The target is a DUF433 domain-containing protein from the Telluria group.

Target sequence: MIQMAPDILGGMPVFKGTLVPVKRLFDYLLSGKTTARFVNDYPLVSRATAANVLQNDATLFYEDISNALEPMTHV

Starting binder sequence: SNEIEDYVRDRRTLLKIVMKYVKKWKKSGDKKVIKELIRELRKLLKKAKSKIIKAIIRKLLKTLIKAAKQ

Co-folded model of the target and the binder:
């Protein structure tokens, strides 16, 4: 069981069908490397799979920053 | 750069801005903080390349502008 098993990586999100953490992609790109290099180094993660994660991450990210800003928006 | 790279970069920049102003708000609760955050988000909206992050910024601005007027 590779995807989201609770006792693997402490419940950290991974690319479906892999043990590659989604955070690894973020750290990789923020270090100045490219998406092309990432998929070469992590061949189980396709470019299409990485793009799908962006939509899921954007939903969670928006919820997190909206919650953090809530005290300002209810004054 | 590409869509994924743009997203990751702009997401980090947006997060840094948001957390800075959350901290400022906790210190003072001054509505000036809301207006400053609006200014910073408008700057990022012009500079950002990620369509996804720009859409998020537009949604945040709508809510924050209403809050600044009340």
């Amino acid at each position: 069981m590779i995807q989201m098993a609770p006792d693997i990586l402490g419940g950290m999100p991974v690319f479906k069908g892999t043990l590659v953490p989604v955070k690894r992609l973020f750290d990789y790109l923020l270090s100045g490397k490219t998406t092309a290099r990432f998929v070469n180094d992590y061949p189980l993660v396709s470019r299409a799979t990485a793009a799908n994660v962006l939509q899921n991450d954007a939903t969670l990210f928006y919820e997190d920053i909206s919650n953090a800003l809530e005290p300002m928006t209810h004054v | 750069s590409n869509e994924i790279e743009d997203y990751v970069r702009d997401r980090r920049t947006l997060l840094k801005i948001v957390m800075k102003y959350v901290k400022k708000w906790k210190k003072s609760g001054d509505k000036k903080v809301i207006k400053e955050l609006i200014r910073e988000l408008r700057k990022l909206l012009k500079k950002a390349k990620s369509k996804i992050i720009k859409a998020i910024i537009r949604k945040l601005l709508k809510t924050l502008i209403k809050a600044a007027k009340q």

All structures and binding effects described here are computed predictions, not measurements.

## Trial 1: positions 15 and 21

Swapping the binder's leucine 15 to isoleucine and tyrosine 21 to phenylalanine is predicted to be neutral. Ile15 rests against the target's Phe61 as leucine does, and either ring at position 21 only grazes the target's Met72. Both helix 1 swaps largely preserve size and hydrophobic character, which probably explains the lack of effect. The starting design remains the reference.

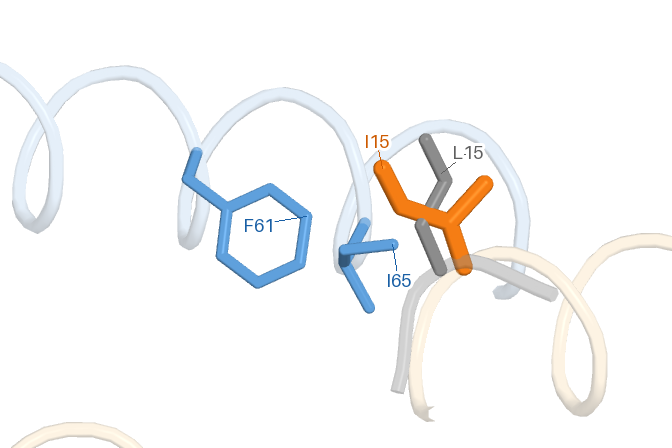
Leucine 15 to isoleucine near the target's Phe61 and Ile65, with the old side chain gray, the new one orange and target residues blue. Each close-up shows one of several predicted models, with close polar atoms joined by dashes; the description keeps to bonds found in a majority of the models.

## Trial 2: positions 5 and 11

Changing glutamate 5 to tyrosine and arginine 11 to phenylalanine is expected to hurt badly. Glu5 hydrogen-bonds to the target's Thr35 and touches Leu29, whereas Tyr5 lies against Leu30 instead. Phe11 retains arginine's contact with the target's Phe26 and Phe61 but cannot form its salt bridge to Asp57. The binder shifts, and its Tyr7 also loses a hydrogen bond to that aspartate. Losing these polar anchors is a plausible cause, though either swap could be responsible. Neither is kept.

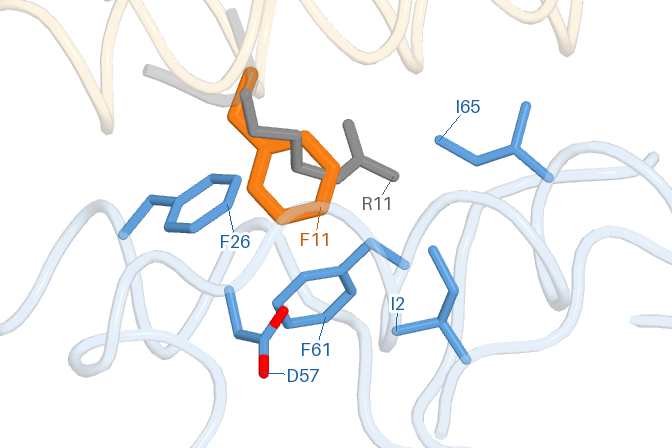
Arginine 11 to phenylalanine, with the target's Phe26, Asp57 and Phe61.

## Trial 3: positions 7, 22 and 52

With tyrosine 7 to histidine, valine 22 to isoleucine and isoleucine 52 to valine, computed binding goes down. His7 still hydrogen-bonds to the target's Asp57 and now touches Phe26, but gives up tyrosine's packing and backbone hydrogen bond at Ala58. Ile22 adds the target's Leu69 to its Ala68 contact, and Val52 in helix 3 settles against Ala58. The shorter ring at position 7 may cost more than this new packing returns, but the swaps cannot be separated. The reference stands.

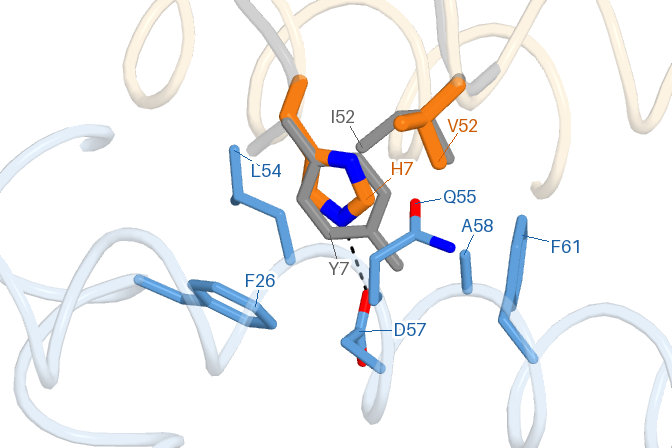
Tyrosine 7 to histidine and isoleucine 52 to valine, near the target's Phe26, Leu54, Asp57 and Ala58.

## Trial 4: positions 4 and 8

Swapping both isoleucine 4 and valine 8 to glutamate is predicted to be deleterious. Val8 sits in a hydrophobic patch formed by the target's Phe26, Leu29 and Leu30, while Glu8 only brushes Leu29. Glu4 keeps isoleucine's contact with the target's Leu54, loses Ala50 and hydrogen-bonds to Thr35, as the binder's Asn2 and Glu5 let go of that threonine. Carboxylates are costly to bury, so they likely suit this greasy surface poorly. Both swaps are dropped.

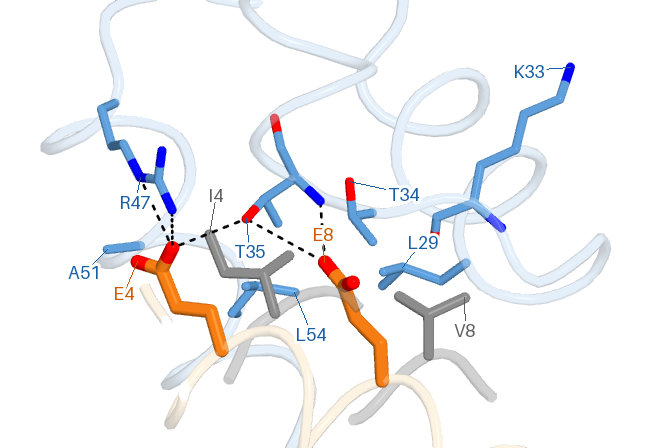
Isoleucine 4 and valine 8 to glutamate, near the target's Leu29, Thr35 and Leu54.

## Trial 5: positions 11 and 56

Computed binding goes down sharply with arginine 11 to methionine and isoleucine 56 to leucine. In the reference, Arg11 pairs with the target's Asp57 and Ile56 leans on its Tyr62. The variant cannot be placed reliably, so its contacts are unknown. As in trial 2, position 11 loses its positive charge, making the salt bridge the leading suspect, although a second swap accompanies it both times. The reference is unchanged.

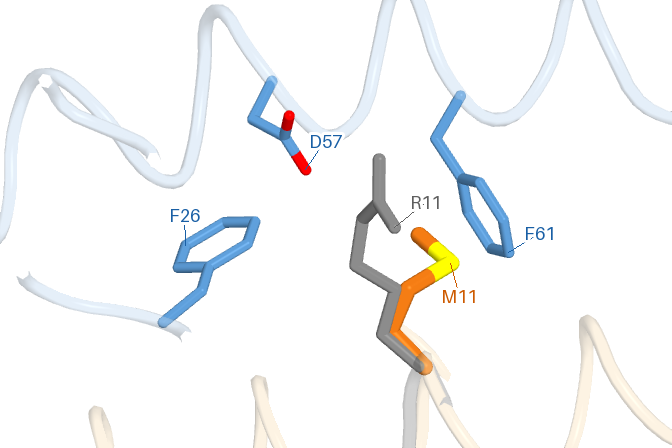
Arginine 11 to methionine, laid onto the reference pose beside the target's Phe26, Asp57 and Phe61.

## Trial 6: positions 4, 22 and 59

Together, isoleucine 4 to proline, valine 22 to alanine and lysine 59 to arginine are expected to help. Pro4 keeps only the target's Leu54 among isoleucine's partners, Ala22 eases away from Ala68, and Arg59 lies against Tyr62 as lysine does. The hydrogen bonds to the target's Thr35 disappear, while the binder's Leu37 and Leu64 gain contact with the target's Leu69 and Met72, respectively. Proline often fits a helix's first turn, and the binder may sit better overall, but no single swap can take the credit. This becomes the reference.

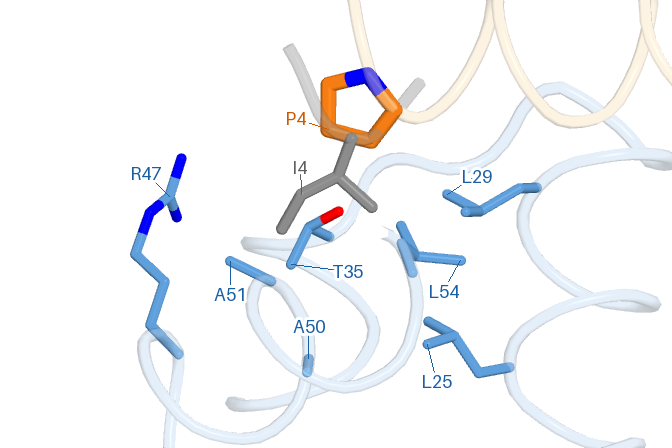
Isoleucine 4 to proline, with the target's Leu29, Thr35, Ala50 and Leu54.

## Trial 7: position 15

On its own, leucine 15 to valine is predicted to be deleterious. Valine still meets the target's Phe61, while nearby the binder's Leu14 slips off the target's Ile65. That contact also disappears in trial 1 without a penalty, so a likelier explanation is that valine, shorter than leucine or isoleucine, covers the Phe61 ring less well. Leu15 stays.

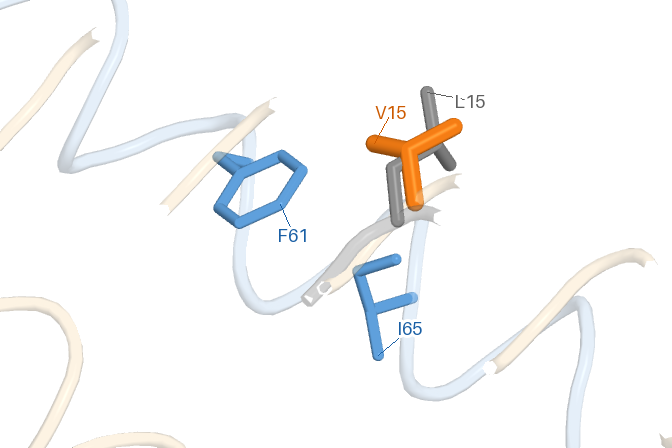
Leucine 15 to valine, beside the target's Phe61 and Ile65.

## Trial 8: positions 5 and 60

Computed binding goes up with glutamate 5 to glutamine and leucine 60 to valine. Gln5 keeps glutamate's contact with the target's Leu29 but not Thr34. In helix 3, Leu60 presses against the target's Leu69, which Val60 scarcely reaches. The contacts only thin out, so they do not explain the gain, though removing a charge beside Leu29 may contribute. Both swaps enter the reference.

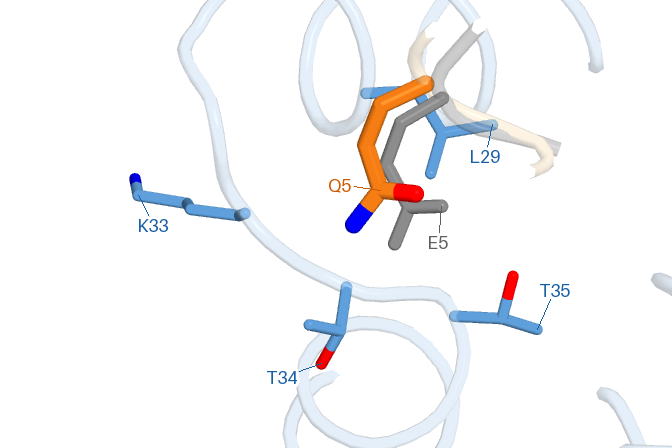
Glutamate 5 to glutamine, near the target's Leu29, Lys33, Thr34 and Thr35.

## Trial 9: position 64

Leucine 64 to valine is predicted to be neutral. The leucine, in helix 3, touches the target's Met72, whereas valine only skims Leu69 and Thr73. That contact appears dispensable, perhaps because the binder's Trp25, Ile34 and Leu37 also cover the methionine. The reference keeps Leu64.

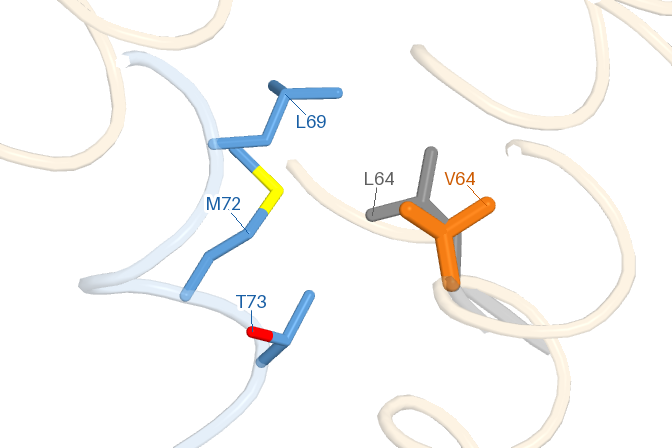
Leucine 64 to valine, with the target's Leu69, Met72 and Thr73.

## Trial 10: position 15

Computed binding holds roughly steady with leucine 15 to tyrosine. The ring takes over leucine's contact with the target's Phe61. The binder's Met19 gains the target's Ala68, while the binder's Leu37 loses the target's Leu69. Alongside the isoleucine and valine results, this suggests that position 15 needs about leucine's bulk and gains nothing from more. The swap is not retained.

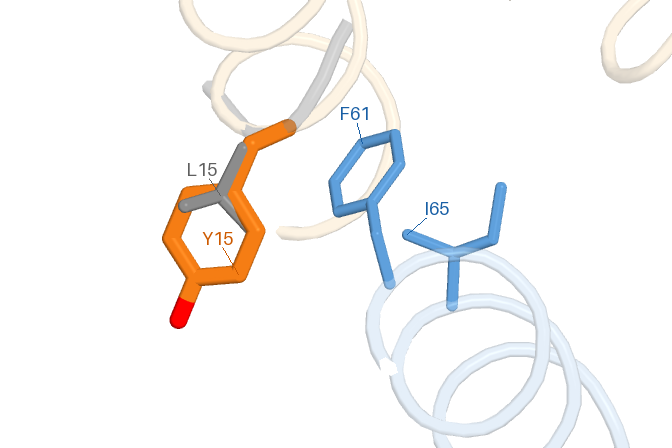
Leucine 15 to tyrosine, next to the target's Phe61 and Ile65.

## Trial 11: position 5

Swapping glutamine 5 to isoleucine is expected to help. Glutamine touches only the target's Leu29, while isoleucine also nestles against the loop of Gly32, Lys33 and Thr34. Farther along helix 1, Trp25 regains contact with the target's Val75. A compact, branched hydrophobic side chain probably fills the corner between helix and loop better than a flexible amide does. Ile5 joins the reference.

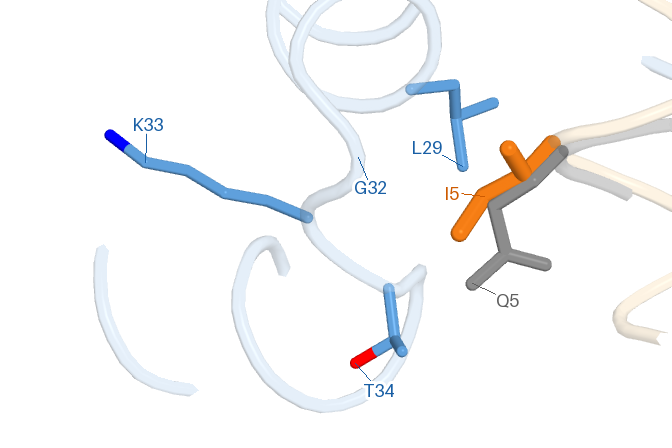
Glutamine 5 to isoleucine, with the target's Leu29, Gly32, Lys33 and Thr34.

## Trial 12: position 14

Leucine 14 to glutamate is predicted to be strongly deleterious. Leu14 lies against the target's Phe61 in the middle of the interface, and with glutamate there the modelling finds no dependable binding arrangement. The likely cause is a negative charge forced against an aromatic ring, where it would shed water with little compensation. The reference keeps its leucine.

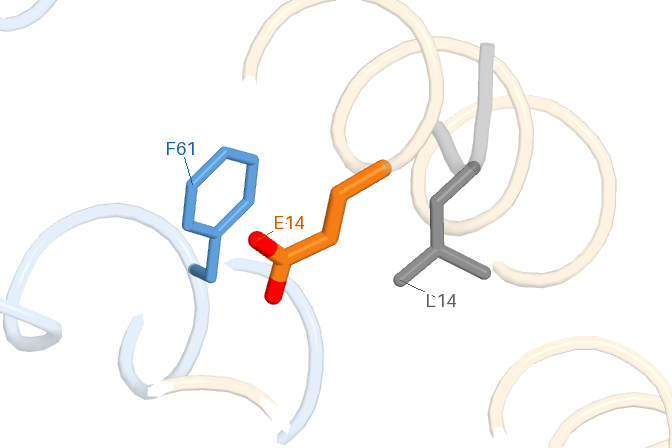
Leucine 14 to glutamate, beside the target's Phe61.

## Trial 13: position 22

Alanine 22 to phenylalanine is expected to make little difference. Alanine sits at the fringe of the target's Ala68 and Met72, and the ring makes firmer contact with Ala68. There is evidently room for bulk, but covering this small side chain seems to earn nothing. Ala22 remains.

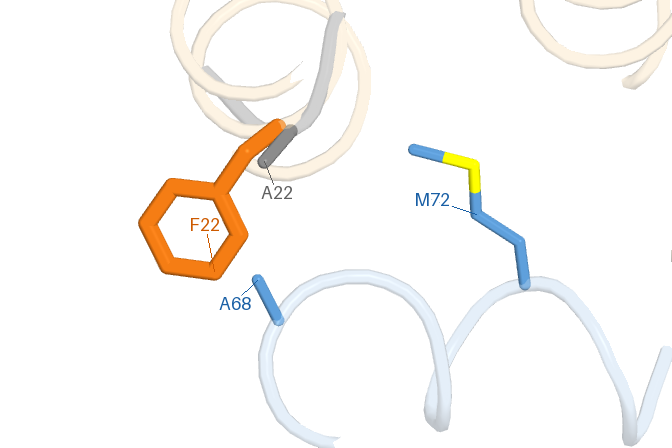
Alanine 22 to phenylalanine, near the target's Ala68 and Met72.

## Trial 14: positions 8, 9 and 59

The combination of valine 8 to arginine, arginine 9 to glutamate and arginine 59 to tyrosine is expected to hurt severely. Arg8 abandons valine's patch on the target's Phe26, Leu29 and Leu30, and Glu9 loses the light touch that arginine has nearby. Tyr59 holds the target's Tyr62 only loosely, and the binder's Ile5 comes off the target's Leu29 and Lys33. As in trial 4, a charge at position 8 is a likely culprit, though it is not tested alone. All three swaps are discarded.

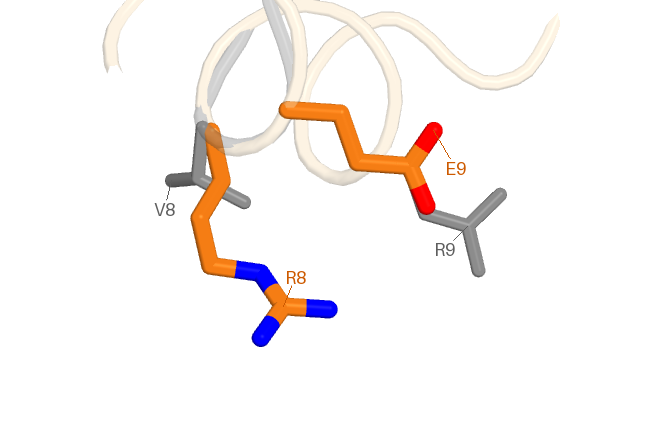
Valine 8 to arginine and arginine 9 to glutamate, with the reference binder laid onto the new pose and no target residue close enough to draw.

## Trial 15: positions 22 and 53

Alanine 22 to serine with isoleucine 53 to leucine leaves computed binding about level. Serine, like alanine, hardly reaches the target's Ala68 and Met72, and Leu53 in helix 3 preserves the contact with its Phe61. Position 22 seems peripheral enough to accept a hydroxyl, and position 53 appears to take either isomer. The reference stays as it is.

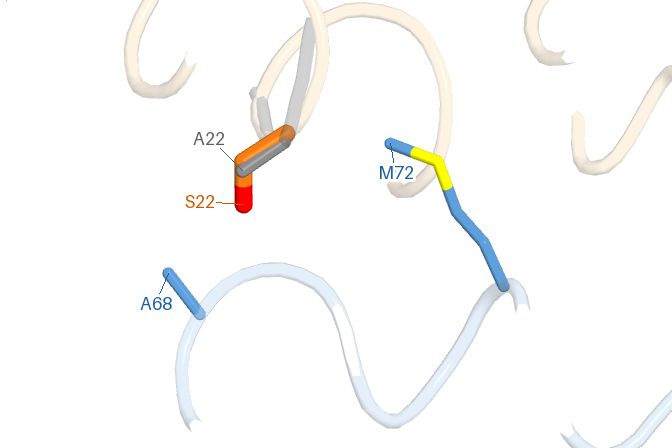
Alanine 22 to serine, near the target's Ala68 and Met72.

## Trial 16: positions 5, 7 and 19

With isoleucine 5 to valine, tyrosine 7 to isoleucine and methionine 19 to serine, computed binding goes down steeply. Val5 only grazes the target's Leu29 and Lys33. Ile7 has no side-chain group to replace tyrosine's hydrogen bonds to the target's Asp57 and Ala58 backbone, and makes no lasting contact. Ser19 loses methionine's faint touch on the target's Ala68. Weakening neighboring anchors at 5 and 7 probably loosens the start of helix 1, though each swap's share is unknown. None is carried forward.

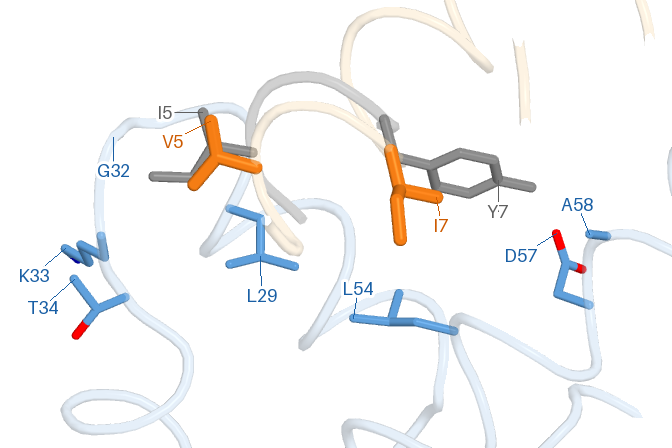
Isoleucine 5 to valine and tyrosine 7 to isoleucine, near the target's Leu29, Lys33, Asp57 and Ala58.

## What this target wants from a binder

The best design is the reference from trial 11, with Pro4, Ile5, Ala22, Arg59 and Val60. Its interface is confidently modelled, and its predicted binding is far better than that of the start.

Final binder sequence: SNEPIDYVRDRRTLLKIVMKYAKKWKKSGDKKVIKELIRELRKLLKKAKSKIIKAIIRRVLKTLIKAAKQ

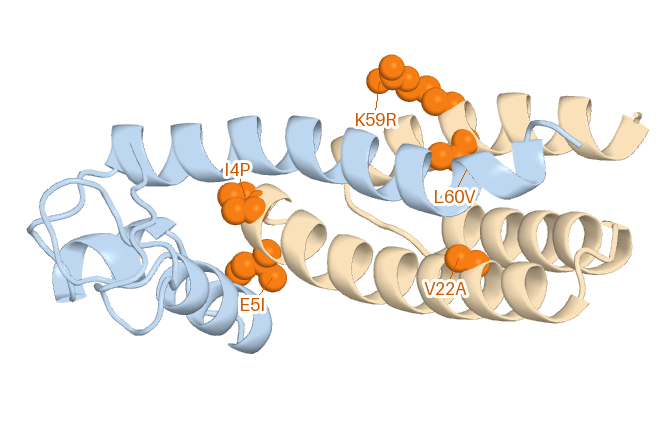
The final complex, with the target pale blue, the binder pale orange and side chains that differ from the start as orange spheres.

The predictions favor an interface led by the binder's helix 1, with hydrophobic side chains at 5, 8, 14 and 15. Isoleucine suits position 5, against the target's Leu29 and the nearby loop, and Val8 fits the patch of Phe26, Leu29 and Leu30. The target's Phe61 calls for leucine at 14 and something of at least leucine's size at 15. The binder's Tyr7 and Arg11 supply the polar anchors to the target's Asp57, and every variant replacing either fares worse, though always alongside other swaps.

The binder's Val18, Trp25, Ile34 and Leu37 cover the target's C-terminal helix but are never varied. Binder positions 21, 22, 53 and 64 look tolerant. The predictions argue against charges at 8 or 14, shrinking 15 to valine, and trading the polar groups at 7 and 11 for purely hydrophobic ones.